Reading a nanobody interface with a HigA antidote protein

A glutamate that sits beside a phenylalanine in a helix, placing a charge at the edge of a hydrophobic patch, is the most distinctive residue of this site. It belongs to the target, a HigA family addiction module antidote protein from Bifidobacterium. All structures here are computed, and each replacement's effect is inferred from those predictions rather than measured.

Target sequence: MSTSTTTTANGYYSTPGQILDEEFLQPLGISRYRLAKAIGVGETAIGEIVNGKRRISTAMAWRLSKALGTTAEFWSNLQNDYDLLTFDPTSLGDIRPLVTA

Starting nanobody: DVQLVESGGGLVQPGGSLRLSCAASGFISSLLPMGWFRQAPGKEREFIGAIFRRTGATYYAVSEKGRFTISRDNSKNTLYLQMNSLRPEDTAVYYCAALEPGGAFTDSASSWNYWGQGTLVTVSS

Predicted structure:
Amino acid sequence: MSTSTTTTANGYYSTPGQILDEEFLQPLGISRYRLAKAIGVGETAIGEIVNGKRRISTAMAWRLSKALGTTAEFWSNLQNDYDLLTFDPTSLGDIRPLVTA
Amino acid sequence: DVQLVESGGGLVQPGGSLRLSCAASGFISSLLPMGWFRQAPGKEREFIGAIFRRTGATYYAVSEKGRFTISRDNSKNTLYLQMNSLRPEDTAVYYCAALEPGGAFTDSASSWNYWGQGTLVTVSS
């Protein structure tokens, strides 16, 4: 498990889809269409991930890992870290501990 | 063509801090994803983390638990590893690494093409 997201001075976090697009697809010259065809998914799924509208699932993490030469854990860790860093726990209200610290 | 030189290692007491530097040179070094590995005595090289070129996003291995921070000089010629709350198990040779042009990130040492000579960090009371 790792911390994989950059925090800016104003609190912005890179989404896993932003990392996919800006650090992989653009530098490698891989279009969304070409990626979608290579990994057997619809181009809409890639677009939604890149735009931050869709999470990277475990299946997608494996597909991306095979196409891009990463581990599947790389994508899953990026997504998990993003989810934890961007979730506001106060939205859950008060939750009393069931165990003592 | 690409050269990586680590510095900043040394002896430090448990709980202490140390900042490692990696000076990168060569035309293409400023365009490469860069990262840190370490190798403890008798073990294989272990991925610590990396920083991406375009977004500046960082990625850290699970074992670091937030004690280490990777950053890069604005000129993008020097990579840093800030290590805090050091423990004896952090004793290792620390290596700076870079991927070859056009390579995709991986946390496997065998996929990284450029390596420094390493700098020794010893954490001992």

Numbering runs sequentially along each chain, with no antibody scheme, and every replacement is in the binder. At the start, the binder's CDR2 loop gathers around that glutamate, target Glu23, and CDR3 joins it on the nearby phenylalanines. Each mutant is made from, and compared with, the parent sequence, meaning the best design so far.

Problem: Phe52→Lys/Arg54→Tyr alters CDR2. Phe52 rests on target Glu23, Phe24 and Phe74, while Arg54 lies against target Pro27 and hydrogen-bonds to Glu23 and Gln26. Is this mutant predicted to bind more strongly or more weakly than the parent sequence?

Solution: More weakly, with no reliable placement on the target. Losing either the aromatic packing or the arginine's polar contacts could be responsible.

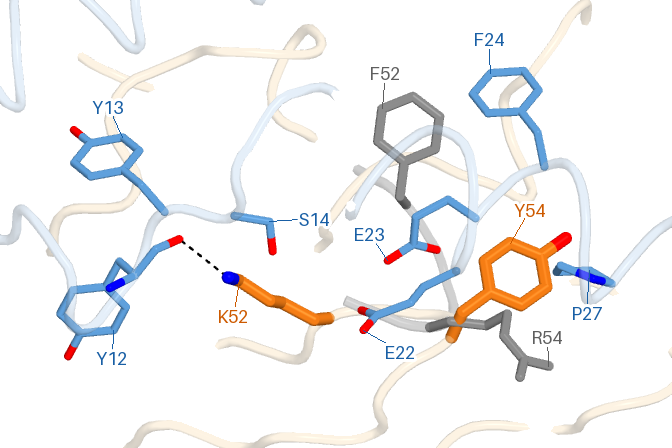
Phe52→Lys/Arg54→Tyr near target Glu23, Phe24 and Pro27, with old side chains gray, new ones orange and target residues blue. Each close-up shows one of several predicted models, with close polar atoms joined by dashes; the description keeps to bonds found in a majority of the models.

Problem: Thr106→Glu replaces a CDR3 residue that grazes target Gly69. Is the expected effect on affinity positive, negative or null?

Solution: Negative, most likely, and the binding geometry becomes uncertain. A longer, charged side chain may fit poorly beside this target loop.

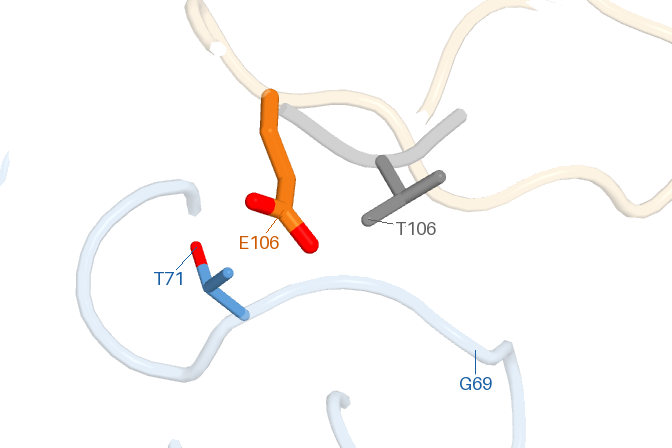
Thr106→Glu beside target Gly69 and Thr71.

Problem: In Gly56→Asn/Glu100→Pro, the CDR2 glycine lightly touches target Thr6 and Glu23, and the CDR3 glutamate has no consistent contact. Would the pair compromise the binder's hold?

Solution: Unlikely; the predicted hold tightens, and both replacements are carried forward. Asn56 only brushes target Thr7 and Glu23, and Pro100 has no steady partner, so contacts do not explain the gain. Loop stiffening or removal of a negative charge might contribute, but neither replacement is tested alone.

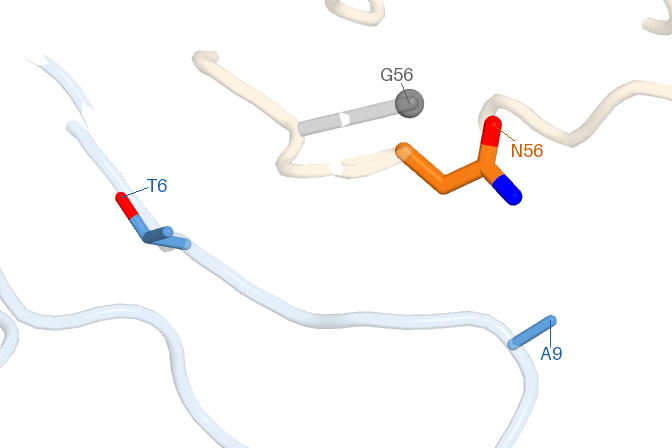
Gly56→Asn with target Thr6 and Ala9.

Problem: Ala57→Gly removes a CDR2 methyl group at a position resting on target Ile19. Could this give a tighter hold?

Solution: No, the computed hold is looser, with no dependable pose. Glycine probably gives up a small hydrophobic contact while making the backbone more flexible.

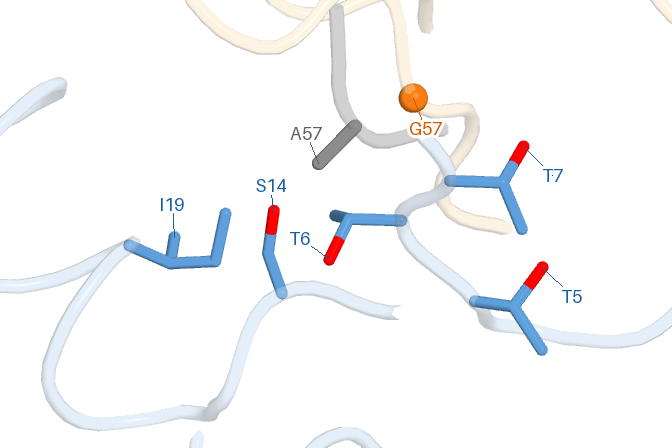
Ala57→Gly near target Thr6, Ser14 and Ile19.

Problem: Arg53→Tyr changes a CDR2 residue that only skims target Glu23. Is binding diminished?

Solution: Yes, predicted binding is diminished, and the binder's position is unclear. So faint a contact explains little, although arginine may offer longer-range attraction to the acidic target helix.

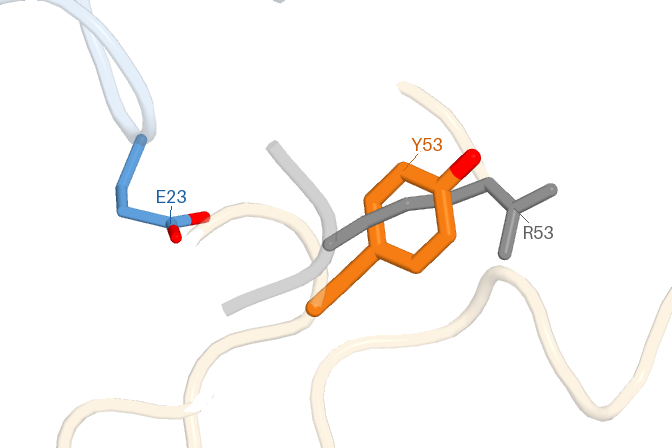
Arg53→Tyr beside target Glu23.

Problem: Tyr59→His replaces a CDR2 ring that lies on target Phe74, Asn77 and Leu78 and hydrogen-bonds to Asn77. Is the mutant a stronger or weaker binder?

Solution: Far weaker in the prediction, which yields no trustworthy arrangement. The smaller, more polar histidine probably cannot cover the hydrophobic surface and reach the asparagine as tyrosine does.

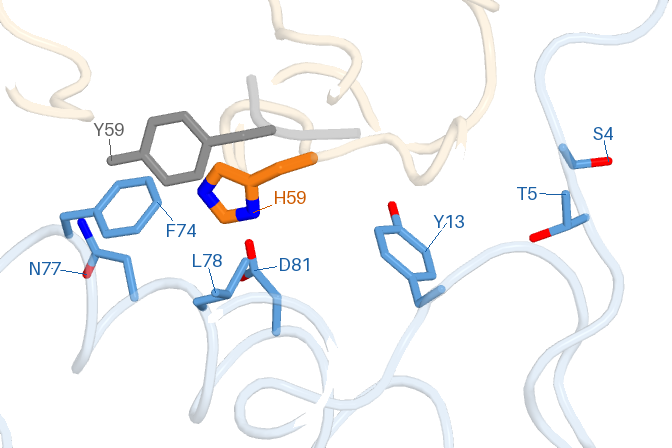
Tyr59→His with target Phe74, Asn77 and Leu78.

Problem: Gly103→Met/Phe105→Trp enlarges two CDR3 residues. Gly103 grazes target Leu28, and Phe105 sits against target Phe24 and Phe74. Does the pair rate as positive, negative or null for predicted affinity?

Solution: Null, most likely, so the parent sequence stays. Met103 still only grazes target Leu28, and Trp105 meets the same phenylalanines, so the added bulk appears to find nothing new.

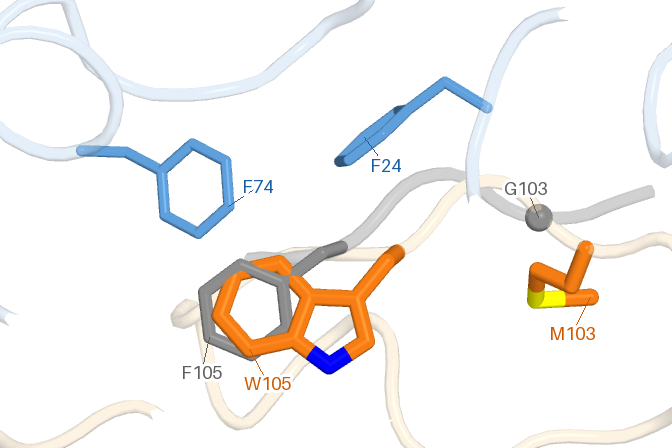
Gly103→Met/Phe105→Trp with target Phe24 and Phe74.

Problem: Phe52→Lys now comes alone. In the parent sequence, the ring contacts target Ile19, Glu23, Phe24 and Phe74. Would this compromise the hold?

Solution: Yes, the modelled hold suffers greatly, and no convincing pose emerges. Although target Glu23 is nearby, the surroundings are mostly hydrophobic and probably make a charge costly to bury.

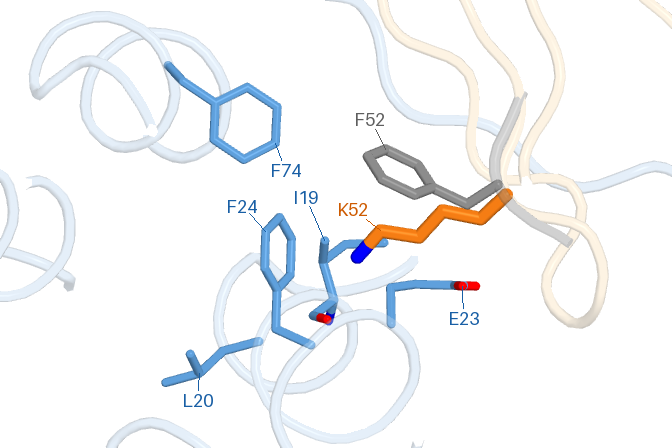
Phe52→Lys laid onto the earlier design's pose, among target Ile19, Glu23, Phe24 and Phe74.

Problem: Arg54→Leu replaces a residue that leans on target Glu23 and Pro27 and hydrogen-bonds to Gln26, the backbone of Glu22 and, through its own backbone, Glu23. Could leucine hold more tightly?

Solution: No, a looser hold is predicted, with the placement unresolved. Leucine, like the earlier tyrosine, lacks arginine's positive charge and branched array of hydrogen-bond donors, which may suit this acidic stretch.

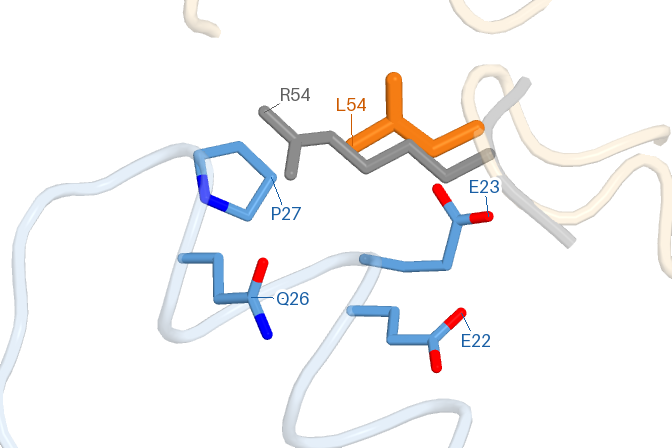
Arg54→Leu with target Glu22, Glu23, Gln26 and Pro27.

Problem: Phe52→Glu puts an acid where the ring meets target Ile19, Glu23, Phe24 and Phe74. Is binding diminished?

Solution: Yes, computed binding falls sharply, and the binder cannot be placed with confidence. With both charges faring badly here, loss of hydrophobic packing is the likely common cause.

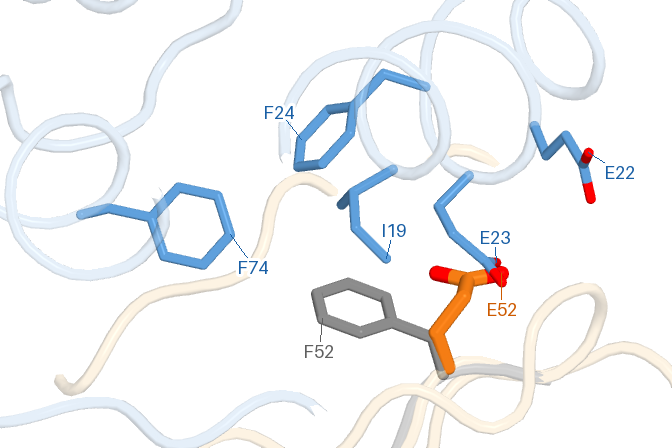
Phe52→Glu overlaid on the earlier design's pose, near target Ile19, Glu23, Phe24 and Phe74.

Problem: Leu32→Lys changes a CDR1 residue with no lasting target contact. Is the mutant stronger or weaker than the parent sequence?

Solution: Neither; predicted binding is about on par, and leucine stays. Lys32 reaches target Pro27, but an added contact need not bring a net benefit.

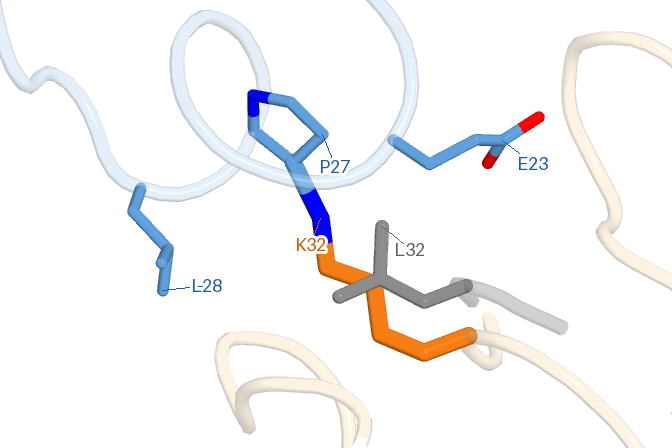
Leu32→Lys near target Glu23, Pro27 and Leu28.

Problem: Pro101→Val replaces a CDR3 proline that has no regular partner on the target. Is this positive, negative or null for affinity?

Solution: Most likely positive, by the prediction, and valine joins the parent sequence. Val101 settles on target Pro27 and Leu28, Phe105 gains a backbone-to-backbone hydrogen bond with target Gly69, and Thr106 meets target Thr71. Meanwhile, Phe52 loses its packing with target Ile19, as does Phe105 with target Phe24. Valine plausibly supplies a hydrophobic contact while letting the loop reseat.

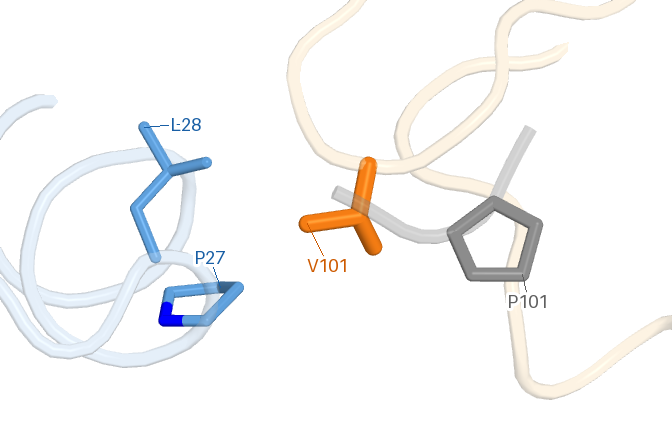
Pro101→Val with target Pro27 and Leu28.

Problem: Gly103→Ala adds a methyl group where CDR3 now brushes target Leu68. Would it compromise the hold?

Solution: Yes, the expected hold weakens. The binder shifts, Ala103 makes no stable contact, and Leu32 loses the contact it has with target Pro27 in this parent sequence. Methionine was tolerated here alongside Trp105, so any need for glycine may be specific to the reseated loop.

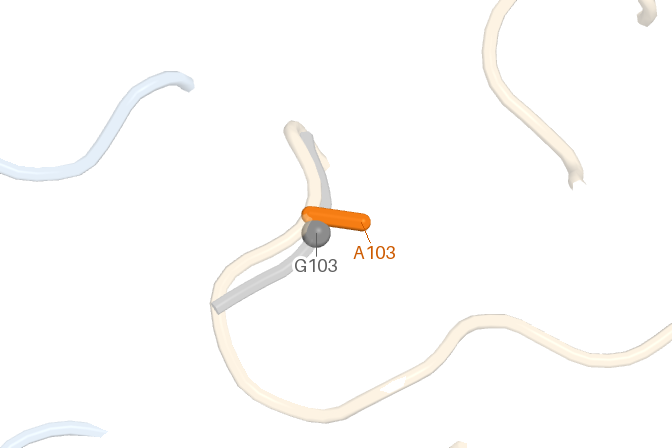
Gly103→Ala, with no target residue close enough to draw.

Problem: Arg54→Leu/Phe105→Trp alters CDR2 and CDR3. Arg54 engages target Glu22, Glu23, Gln26 and Pro27, while Phe105 rests on target Phe74 and hydrogen-bonds to the backbone of Gly69. Could the pair tighten the hold?

Solution: No, the predicted hold is much looser, without a credible pose. Leu54 was already unfavorable alone. Tryptophan may also fit less well now that CDR3 has new contacts, but this mutant cannot separate the effects.

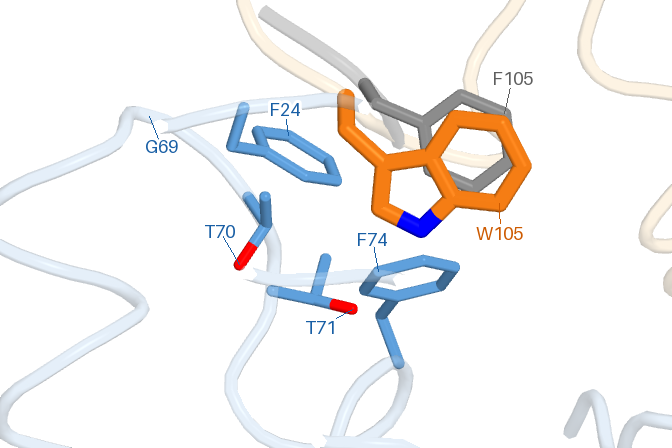
Phe105→Trp laid onto the earlier design's pose, near target Phe24, Gly69 and Phe74.

Problem: Pro33→Ala changes a CDR1 residue that makes no persistent target contact. Is binding diminished?

Solution: No, predicted binding is enhanced, and alanine is kept. Ala33 has no steady contact either, but Leu32 moves from target Pro27 to Phe24, and Arg54 trades its hydrogen bond with target Gln26 for a salt bridge with Glu23. Removing proline's constraint may help nearby residues settle.

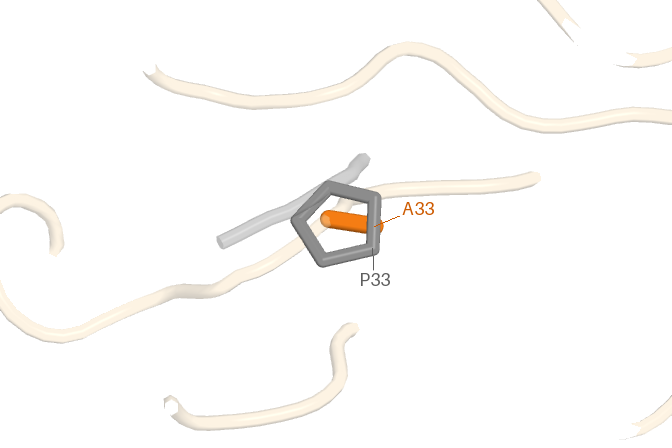
Pro33→Ala, with no target residue near enough to show.

Problem: Arg54→Glu/Tyr59→Val replaces both the arginine paired with target Glu23 and the tyrosine lying on target Phe74, Asn77 and Leu78. Is the mutant a stronger or weaker binder?

Solution: Far weaker, as modelled, and its position is uncertain. Glutamate probably repels target Glu23, and valine lacks tyrosine's reach and hydroxyl, though their shares of the loss are unknown.

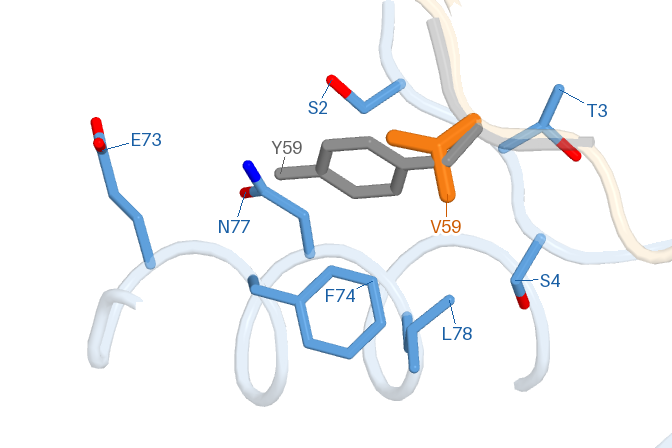
Tyr59→Val overlaid on the earlier design's pose, with target Phe74, Asn77 and Leu78.

Problem: Tyr59→Asn puts a small amide in place of the ring that covers target Phe74 and Leu78 and hydrogen-bonds to Asn77. Is the predicted effect on affinity positive, negative or null?

Solution: Strongly negative, most likely. Asn59 still touches target Phe74 and hydrogen-bonds to the backbone of Ser4, but loses Asn77 and Leu78. As with histidine, polarity seems a poor substitute for tyrosine's full span.

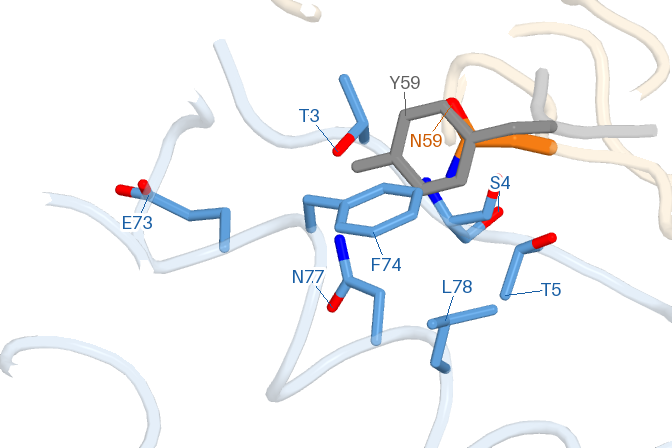
Tyr59→Asn with target Ser4, Phe74, Asn77 and Leu78.

The best design overall carries Pro33→Ala/Gly56→Asn/Glu100→Pro/Pro101→Val. It is predicted to bind far better than the start, although confidence in its interface is moderate.

Final sequence: DVQLVESGGGLVQPGGSLRLSCAASGFISSLLAMGWFRQAPGKEREFIGAIFRRTNATYYAVSEKGRFTISRDNSKNTLYLQMNSLRPEDTAVYYCAALPVGGAFTDSASSWNYWGQGTLVTVSS

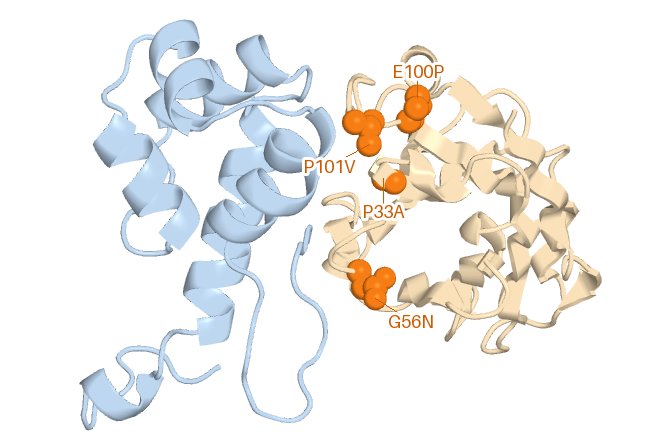
The whole final complex, with the target pale blue, the binder pale orange and side chains that differ from the start as orange spheres.

For this target, the predictions favor aromatic binder residues over the hydrophobic patch: Phe52 on target Phe24 and Phe74, and Tyr59 spanning target Phe74, Asn77 and Leu78. Around target Glu23 they favor a positive Arg54, accompanied by hydrogen bonds from Thr55, which was never varied. Small hydrophobic side chains suit the margins, with Ala57 on target Ile19 and Val101 on target Pro27 and Leu28. In CDR3, Phe105 adds a ring against target Phe74, and Thr106 meets target Thr71.

The predictions disfavor charge at binder position 52, smaller side chains at 57 and 59, loss of arginine at 53 or 54, alanine at 103 and glutamate at 106. They also favor judging loop prolines individually, since replacing those at 33 and 101 helps, while one arrives at 100 as part of a favorable pair.